# Nanobody mutations against a Flavobacterium DUF416 family protein

Target, a DUF416 family protein from Flavobacterium: MDNECFEFRDEISEKLVDLDDQKKTIFSLLICKRLFPNYVFFSKKYEYGDPSKLETIISTLFRDVLENNKTLKIDNYINIVENITPDTQDYDTILASFALDACTSILSTLYFLKDGDFENLVDVATYARDTVDMFIQERDDLDINDIQMDQLIEEDPFMQRELKRQFEVVDYLTNIKSESLSIIDLSSLRELAKDDIIDISLLRNV

Starting nanobody, numbered sequentially along the chain: QVQLVESGGGLVQVGGSLRLSCVVSGSDFNDYKVGWYRQAPGKRREMVADITDDGTPDYAGSVKGRFTISRDNAKKTSYLQMNNVKPEDTGVYYCRLIDLIEYWGQGTQVTVSS

Structure prediction before any mutation:
């Protein structure tokens, strides 16, 4: 149901808007981190892209935000990610869509850092939800015309976990003092969001 | 602070074997993916192998079947067993730890002689 997706976007946006840019960036990078294994799987199976470059970019952004350093190579990183992002029109597999969401989450984070456009940050949260939505539909072979499809997706343990941990991460970040984030804070945030976003091994035809 | 120390490099004859070690201090090693990378003079640093925190290895095509990566979490150590080495395996081998942030060791030289 379009209303449920719209309500999620509004709800997460309302909670994110009051975080400072450092905390917004951490929220976004934790999502990038849990989407990244989908790119690794796609890259290995289709012999496409460069997972090491994406991993280095994510790691550099984490280090910069933790050390309160401005990332100086944003345009270079955007060009790198764009060059190794799969075009889903070239592949007849949902795995390409998962890999795309992993790449676009990194791109949206980079554009947020470059331009300060808050909607790019909200997009990252939405890409995570969309990945889980697509996974559930594919795993269970759901009928887009079934009136219960939205409820089945909403009630699925994978969706419940993803939405819960997004809000728990935001709540944690909201309660941190305005001092710079510590490595201990980042470790606590990582525990809140540590599981992979989906489980590709549960898909039959990939 | 997190420190990575590689050892076990040296001179090895073509077709021979060598075992590299990476000892880690200052971190909870168990949560990290460990990687081995190499760099020949004038070339880019390239991935050789990595192993996830749960012990799942992955290899570059050029070393698959010849090299084996492993980890011993109790010793905070990763090993790279290099068998049937070739001249193209010559280079500086670096250990990498990554979860959110990556850390690198200083490197250890491997030289394959004919």
């Amino acid at each position: 149901m379009d209303n449920e997706c719209f309500e999620f976007r509004d709800e997460i946006s309302e909670k994110l808007v009051d975080l400072d840019d450092q905390k917004k960036t951490i929220f976004s990078l934790l999502i990038c981190k849990r989407l990244f294994p989908n790119y690794v799987f796609f890259s290995k199976k289709y012999e496409y892209g460069d997972p090491s470059k994406l991993e280095t970019i994510i790691s550099t952004l984490f280090r910069d935000v933790l050390e309160n350093n401005k990332t100086l190579k944003i345009d270079n990183y955007i060009n790198i990610v764009e060059n190794i992002t799969p075009d889903t029109q070239d592949y007849d597999t949902i795995l390409a869509s998962f890999a795309l969401d992993a790449c676009t989450s990194i791109l949206s984070t980079l554009y947020f850092l470059k331009d300060g456009d808050f909607e790019n940050l909200v997009d990252v949260a939405t890409y995570a939800r969309d990945t889980v939505d697509m996974f559930i539909q594919e795993r269970d072979d759901l009928d887009i015309n079934d009136i219960q499809m939205d409820q089945l997706i909403e009630e699925d343990p994978f969706m419940q976990r993803e939405l819960k941990r997004q809000f728990e991460v935001v709540d944690y970040l909201t309660n941190i003092k305005s001092e710079s984030l510590s490595i201990i804070d980042l470790s606590s945030l990582r525990e809140l969001a540590k599981d992979d976003i989906i489980d590709i091994s549960l898909l039959r035809n990939v | 602070q997190v420190q990575l120390v590689e050892s076990g490099g040296g001179l090895v004859q073509v077709g021979g074997s060598l075992r590299l070690s990476c000892v880690v201090s200052g971190s909870d090693f168990n949560d990290y993916k460990v990687g081995w990378y190499r760099q020949a003079p004038g070339k880019r640093r390239e991935m050789v192998a990595d192993i996830t925190d749960d012990g799942t290895p992955d290899y570059a095509g050029s070393v698959k079947g010849r090299f084996t990566i492993s980890r011993d979490n109790a010793k905070k150590t990763s090993y790279l067993q290099m068998n049937n080495v070739k001249p193209e395996d010559t280079g500086v081998y670096y250990c990498r730890l990554i979860d959110l942030i990556e850390y690198w060791g200083q490197g250890t030289q491997v030289t394959v002689s004919s």

The structures here are computed rather than measured, so every effect on binding is a prediction.

## Trial 1

The nanobody gets serine in place of Thr52 and phenylalanine in place of Leu100. Thr52, in CDR2, has no lasting target contact, while Leu100, in CDR3, rests against the target's Leu30, Lys33, Phe62, Leu186 and Arg190.

The pair is computed to be favorable and becomes the baseline. Ser52 stays off the target, and Phe100 keeps leucine's partners. A larger ring plausibly fills this greasy patch better, though neither mutation is tested alone.

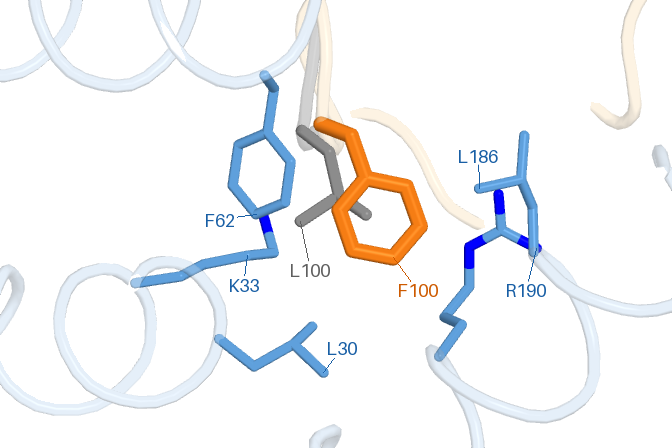
Phenylalanine in place of Leu100 by target Leu30, Phe62 and Leu186, with the old side chain gray, the new one orange and target residues blue. These views use one predicted model apiece and draw its polar contacts as dashes; the text follows the consensus of the predictions, so the two can differ.

## Trial 2

Asparagine goes in place of Ile98, which leans on target Glu55, and tyrosine in place of Phe100, the ring in the greasy patch.

Predicted affinity falls sharply, and the baseline stays. The nanobody docks differently: Asn98 hydrogen-bonds to target Ser59, and Tyr100 lies against Ser59, Phe62, Arg63 and Leu66. Both mutations add polarity at nonpolar contacts, which may disfavor the original fit.

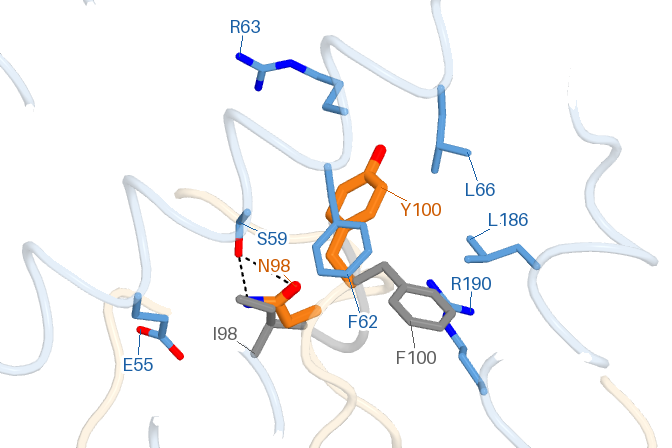
Tyrosine in place of Phe100 and asparagine in place of Ile98, near target Glu55, Ser59 and Phe62.

## Trial 3

This variant has leucine in place of the nanobody's Lys33, a CDR1 residue salt-bridged to target Glu55, and aspartate in place of Glu102. That CDR3 glutamate touches target Thr56 and Ser59 and makes backbone hydrogen bonds with Ser59 and Arg63.

The calculation strongly disfavors the pair and finds no reliable docking. Leucine cannot form a salt bridge and aspartate has less reach, so either could be responsible.

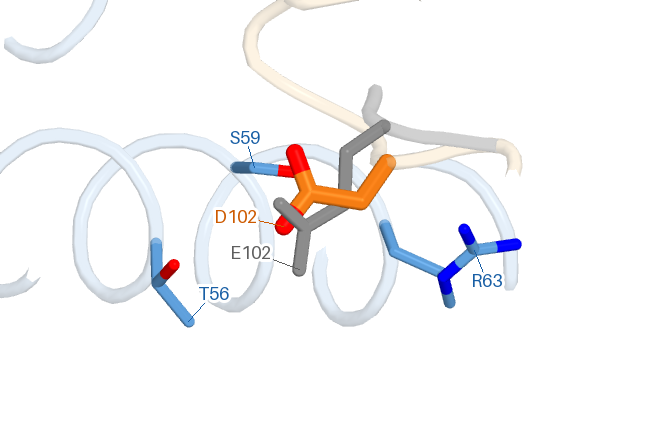
Aspartate in place of Glu102, overlaid on the baseline pose by target Thr56, Ser59 and Arg63.

## Trial 4

Next come glutamate in place of Asp99 and proline in place of Phe100. Beside the ring's patch, CDR3's Asp99 forms salt bridges with target Lys33 and Arg190, plus a backbone hydrogen bond to that lysine.

The predicted effect is strongly negative, with no dependable complex. Glutamate keeps the charge but moves it outward, while proline removes the ring and constrains the backbone, probably distorting the loop.

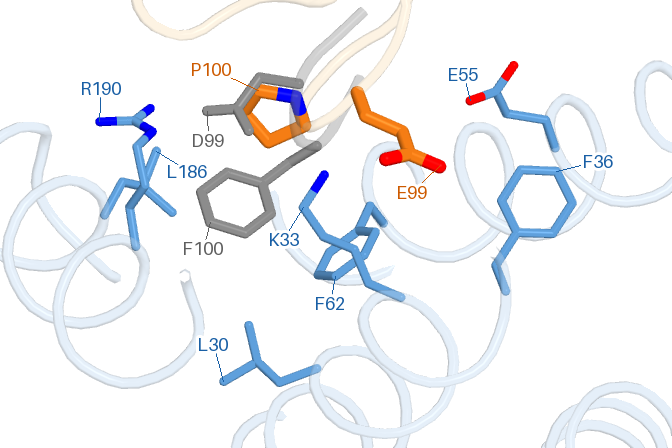
Proline in place of Phe100 and glutamate in place of Asp99, overlaid on the baseline pose near target Lys33, Phe62 and Arg190.

## Trial 5

The mutations are glutamate in place of the nanobody's Lys33, which pairs with target Glu55, and leucine in place of Phe100 in the nonpolar patch.

The combination is predicted to be harmful. Glu33 now sits near the like-charged Glu55, and Leu100 keeps the ring's partners except Arg190. Salt bridges from Asp31 to target Arg190 and from Asp99 to target Lys33 also disappear. Repulsion and looser packing probably both contribute.

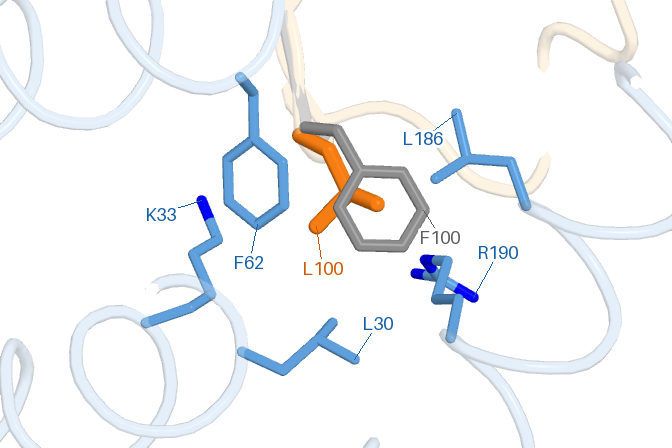
Leucine in place of Phe100 among target Leu30, Lys33, Phe62, Leu186 and Arg190.

## Trial 6

Leucine in place of the nanobody's Lys33, partner of target Glu55, is combined with proline in place of Phe100, neighbor of target Leu30 and Phe62.

This is computed to be very unfavorable, and the binding mode is uncertain. Giving up a salt bridge and an aromatic contact together likely leaves too little to hold the nanobody in position.

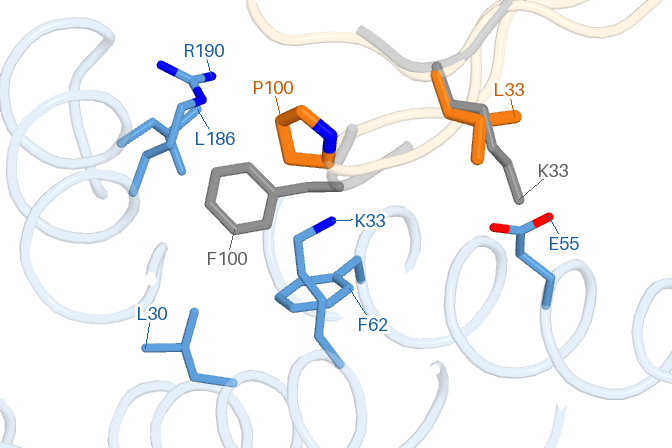
Proline in place of Phe100 and leucine in place of Lys33, overlaid on the baseline pose near target Glu55 and Phe62.

## Trial 7

Here leucine stands in place of Phe100 in the greasy patch, and arginine in place of Glu102, which lies along the target helix bearing Thr56, Ser59 and Arg63.

Predicted affinity falls steeply, and no trustworthy pose emerges. The starting design docks with Leu100, so suspicion falls more on arginine, whose bulk and positive charge may fit poorly near target Arg63.

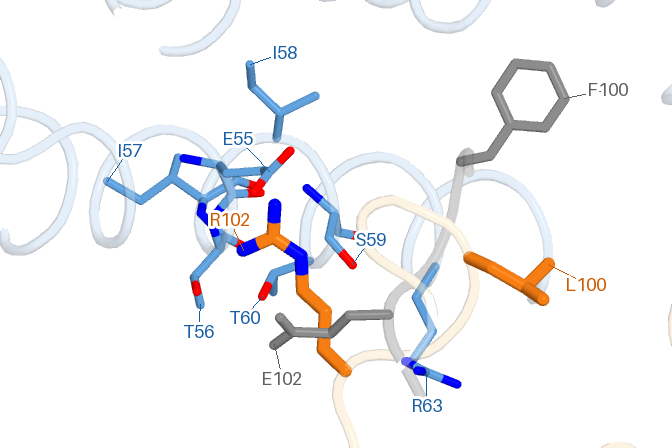
Leucine in place of Phe100 and arginine in place of Glu102, overlaid on the baseline pose near target Thr56, Ser59 and Arg63.

## Trial 8

The nanobody takes glycine in place of Asp58, tryptophan in place of Asp99 and tyrosine in place of Phe100. Asp58, in CDR2, pairs with target Lys44, Asp99 pairs with target Lys33 and Arg190, and Phe100 fills the adjoining patch.

The set is strongly disfavored by the calculation, which cannot place the nanobody with confidence. Removing both acids and enlarging the CDR3 tip could cost charge pairing and shape fit at once.

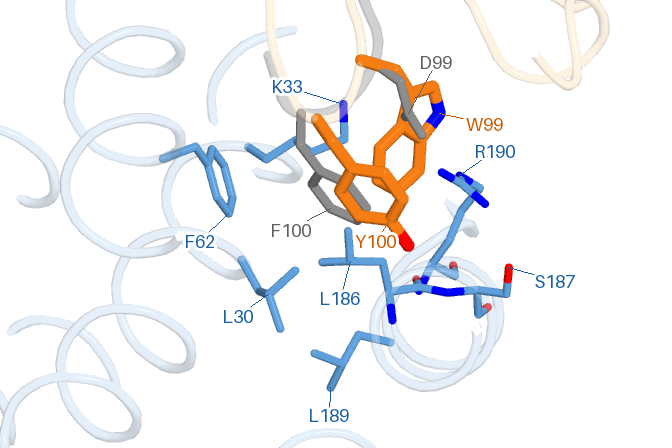
Tyrosine in place of Phe100 and tryptophan in place of Asp99, overlaid on the baseline pose near target Lys33, Phe62 and Arg190.

## Trial 9

CDR3 gets lysine in place of Arg96 and leucine in place of Ile98. Both old residues touch target Glu55, and the arginine also forms a salt bridge with it.

The predicted effect is negative. Lys96 keeps the bridge and Leu98 still touches Glu55, but Glu102 ends up near that acid and Asp99 loses its salt bridge to target Lys33. Altered side-chain shapes may be nudging the loop.

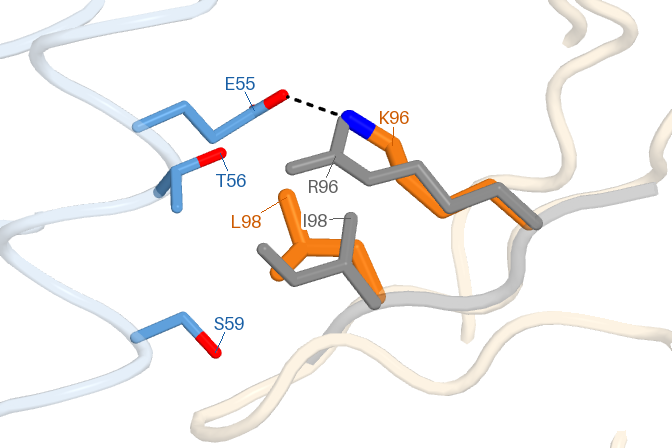
Lysine in place of Arg96 and leucine in place of Ile98, by target Glu55, Thr56 and Ser59.

## Trial 10

This trial puts phenylalanine in place of Asp31 and isoleucine in place of the nanobody's Thr56. Asp31, in CDR1, rests on target Arg190 and forms a salt bridge with it. Thr56, in CDR2, has no persistent target contact.

Predicted affinity rises, and both mutations join the baseline. Phe31 lies against Arg190, while Ile56 stays clear of the target. Aromatic rings often pair well with arginine, which could repay the lost bridge, although an indirect effect of Ile56 remains possible.

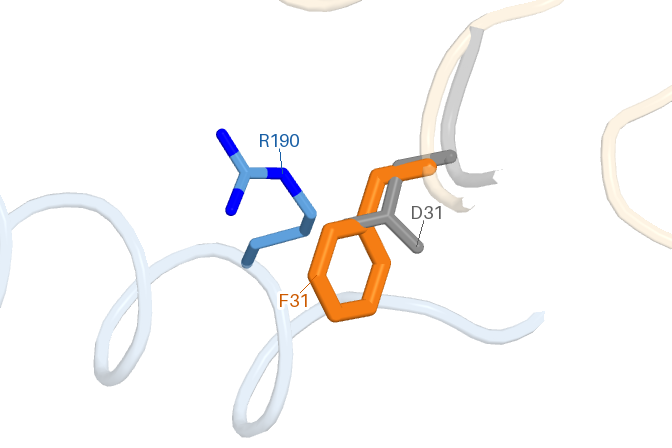
Phenylalanine in place of Asp31 beside target Arg190.

## Trial 11

Histidine goes in place of Tyr59, a CDR2 residue that grazes target Lys44, and leucine in place of Ile101, which sits in CDR3 against target Phe62, Arg63 and Leu66.

The pair is predicted to be very harmful, and the docking is unreliable. Such modest changes do not obviously explain this. Isoleucine's branching near the backbone may matter to the loop, but the histidine could also contribute.

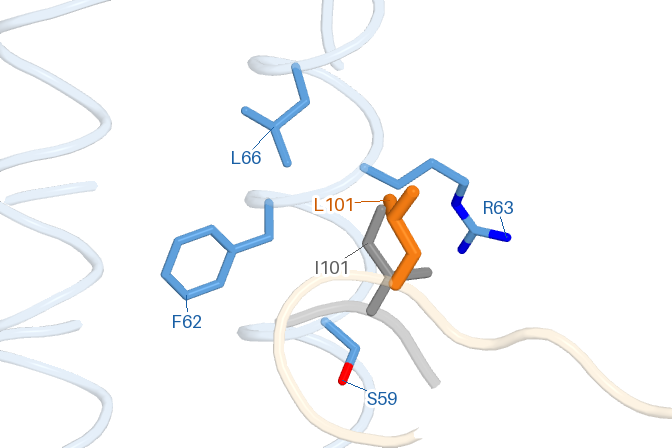
Leucine in place of Ile101 near target Ser59, Phe62, Arg63 and Leu66.

## Trial 12

The variant carries alanine in place of Phe31, which covers target Arg190, and proline in place of Ile101, which touches target Phe62, Arg63 and Leu66.

The predicted effect is severely negative, with no convincing pose. Both mutations shrink nonpolar contact surface, and proline may also bend CDR3 beside the backbone hydrogen bonds of Glu102.

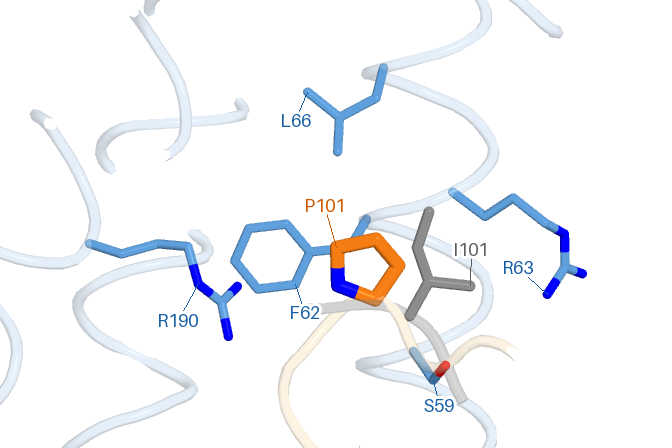
Proline in place of Ile101 near target Phe62, Arg63 and Leu66.

## Trial 13

Leucine is tried in place of both Ile98, against target Glu55, and Phe100, in the patch around target Phe62.

Predicted affinity falls a long way. Leu98 still touches Glu55, but Leu100 reaches only target Lys33 and Phe62. Asp99 loses its salt bridge to that lysine, and Glu102 its hydrogen bond to target Thr56. A like-charge contact between nanobody Arg44 and target Lys53 also goes, without rescuing the design. The loop seems less deeply seated.

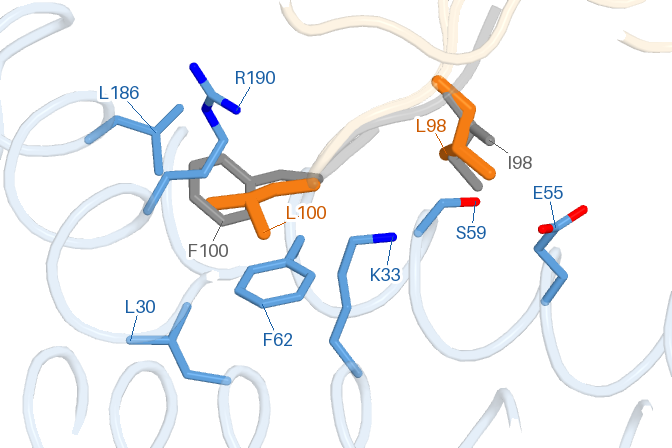
Leucine in place of both Phe100 and Ile98, near target Lys33, Glu55 and Phe62.

## Trial 14

The mutations are tryptophan in place of Tyr59, asparagine in place of Asp99 and leucine in place of Phe100. The old residues respectively brush target Lys44, pair with target Lys33 and Arg190, and occupy the greasy patch.

Together they are computed to be highly unfavorable, leaving the pose in doubt. Asparagine resembles aspartate but lacks its charge, a plausible cost between basic residues, though the other mutations cloud that reading.

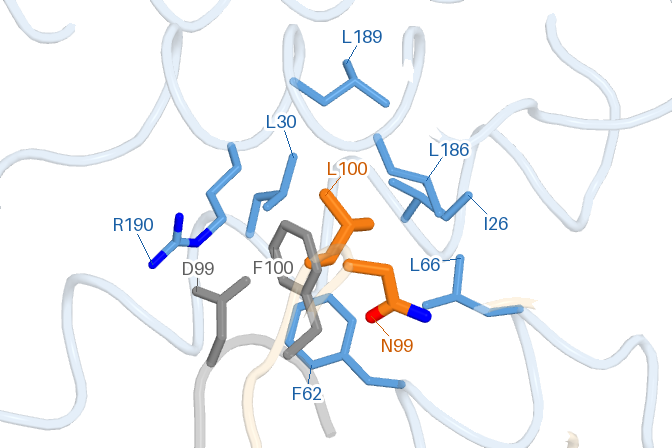
Leucine in place of Phe100 and asparagine in place of Asp99, near target Leu30, Phe62 and Arg190.

## Trial 15

Now the nanobody has phenylalanine in place of Tyr59, methionine in place of Ile98 and aspartate in place of Glu102. Tyr59 skims target Lys44 and Ile98 touches target Glu55. Glu102 hydrogen-bonds to target Thr56 and, through backbone contacts, to Ser59 and Arg63.

The calculation heavily disfavors this set and settles on no clear docking. Aspartate at 102 also appears in trial 3, hinting that glutamate's length matters, but it is never tested alone.

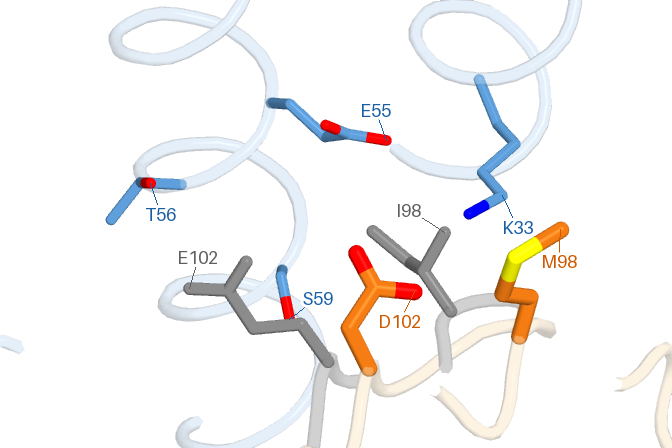
Aspartate in place of Glu102 and methionine in place of Ile98, near target Glu55, Thr56 and Ser59.

## Trial 16

Histidine comes in place of the nanobody's Lys33, which pairs with target Glu55, and tryptophan in place of Phe100, which nestles by target Leu30, Phe62 and Leu186.

This is predicted to be seriously harmful, and no credible pose results. Histidine is shorter than lysine and mostly neutral, and tryptophan may be too large for the patch.

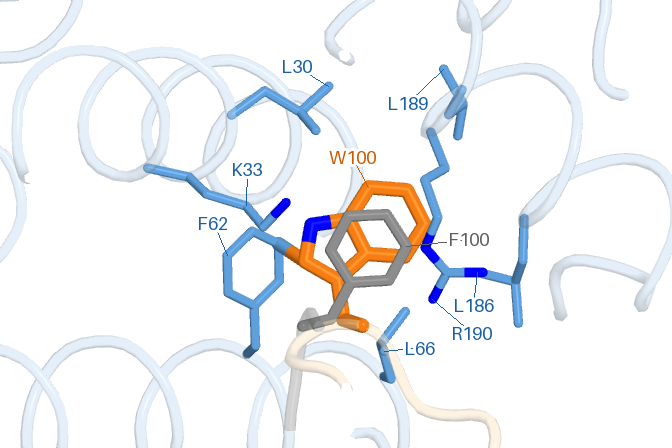
Tryptophan in place of Phe100 among target Leu30, Phe62, Leu186 and Arg190.

## Trial 17

This variant has alanine in place of Val34, lysine in place of Arg96 and valine in place of Ile98. Val34, in CDR1, makes no regular target contact. The other two touch target Glu55, with Arg96 forming a salt bridge.

The set is favored by the calculation and becomes the baseline. Lys96 and Val98 keep the salt bridge and the packing at Glu55, and Ala34 stays off the target. The nanobody's framework Arg44 gains a salt bridge to Asp50 in a target loop, although Glu102 approaches the like-charged Glu55.

Lys96 also appears in trial 9, so valine, which shares isoleucine's branching, may suit position 98 better than leucine. Ala34 and the different baseline could matter too.

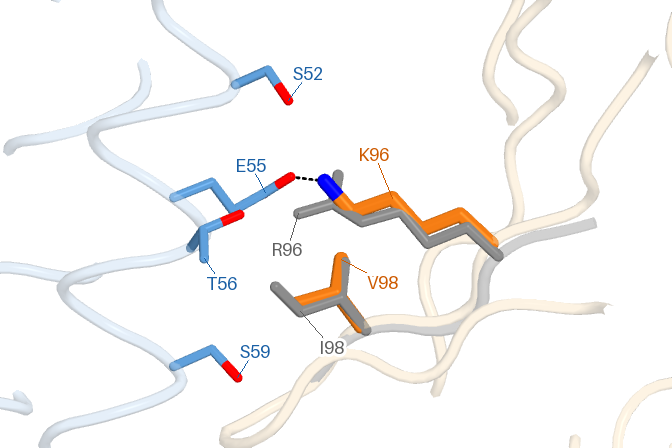
Lysine in place of Arg96 and valine in place of Ile98, by target Ser52, Glu55, Thr56 and Ser59.

## Trial 18

Glutamate goes in place of Asp58, the partner of target Lys44, and glutamine in place of Phe100 in the greasy patch.

Predicted affinity falls drastically, with no secure docking, so the baseline stays. A polar amide probably suits target Leu30, Phe62 and Leu186 poorly, and the longer acid may also misalign with Lys44.

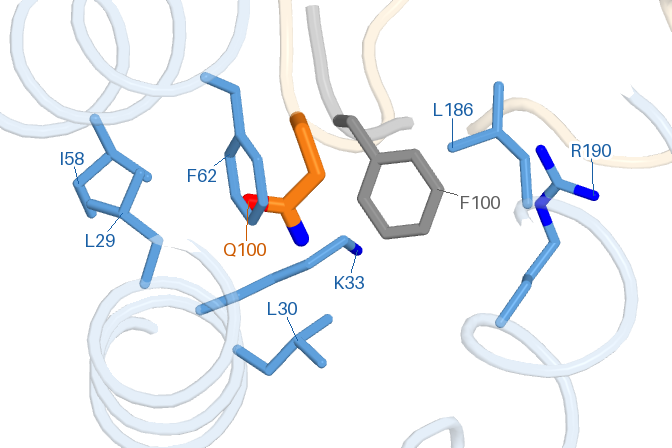
Glutamine in place of Phe100, overlaid on the baseline pose among target Leu30, Phe62 and Leu186.

## The resulting design and the target's preferences

The best design comes from trial 17 and carries Phe31, Ala34, Ser52, Ile56, Lys96, Val98 and Phe100. It is computed to be far more favorable than the start, with a confidently modeled interface.

Final sequence: QVQLVESGGGLVQVGGSLRLSCVVSGSDFNFYKAGWYRQAPGKRREMVADISDDGIPDYAGSVKGRFTISRDNAKKTSYLQMNNVKPEDTGVYYCKLVDFIEYWGQGTQVTVSS

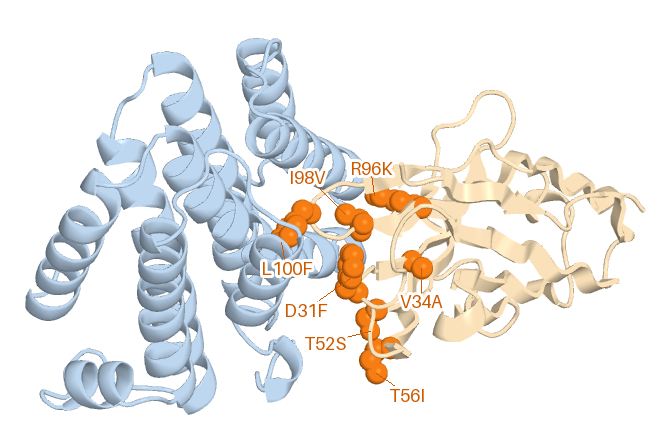
The final complex, with the target pale blue, the nanobody pale orange and side chains that differ from the start as orange spheres.

The predictions favor a nonpolar CDR3 tip against the target's helices: Phe100 in the patch formed by Leu30, Lys33, Phe62, Leu186 and Arg190, and Ile101 against Phe62 and Arg63. Beside them, Glu102 follows target Thr56, Ser59 and Arg63, while valine or isoleucine at 98 rests on target Glu55.

Around that core, they favor matched charges. The nanobody's Lys33 and a basic residue at 96 meet target Glu55, Asp58 meets target Lys44, and Arg44 meets target Asp50. Target Arg190 takes both the acid of Asp99 and the ring of Phe31.

The calculations disfavor variants with proline at 100 or 101, a smaller, larger or more polar residue at 100, or a replacement for the nanobody's Lys33, Asp99 or Glu102. Because every trial combines mutations, these preferences are inferences from combinations, and even conservative swaps in CDR3 deserve caution.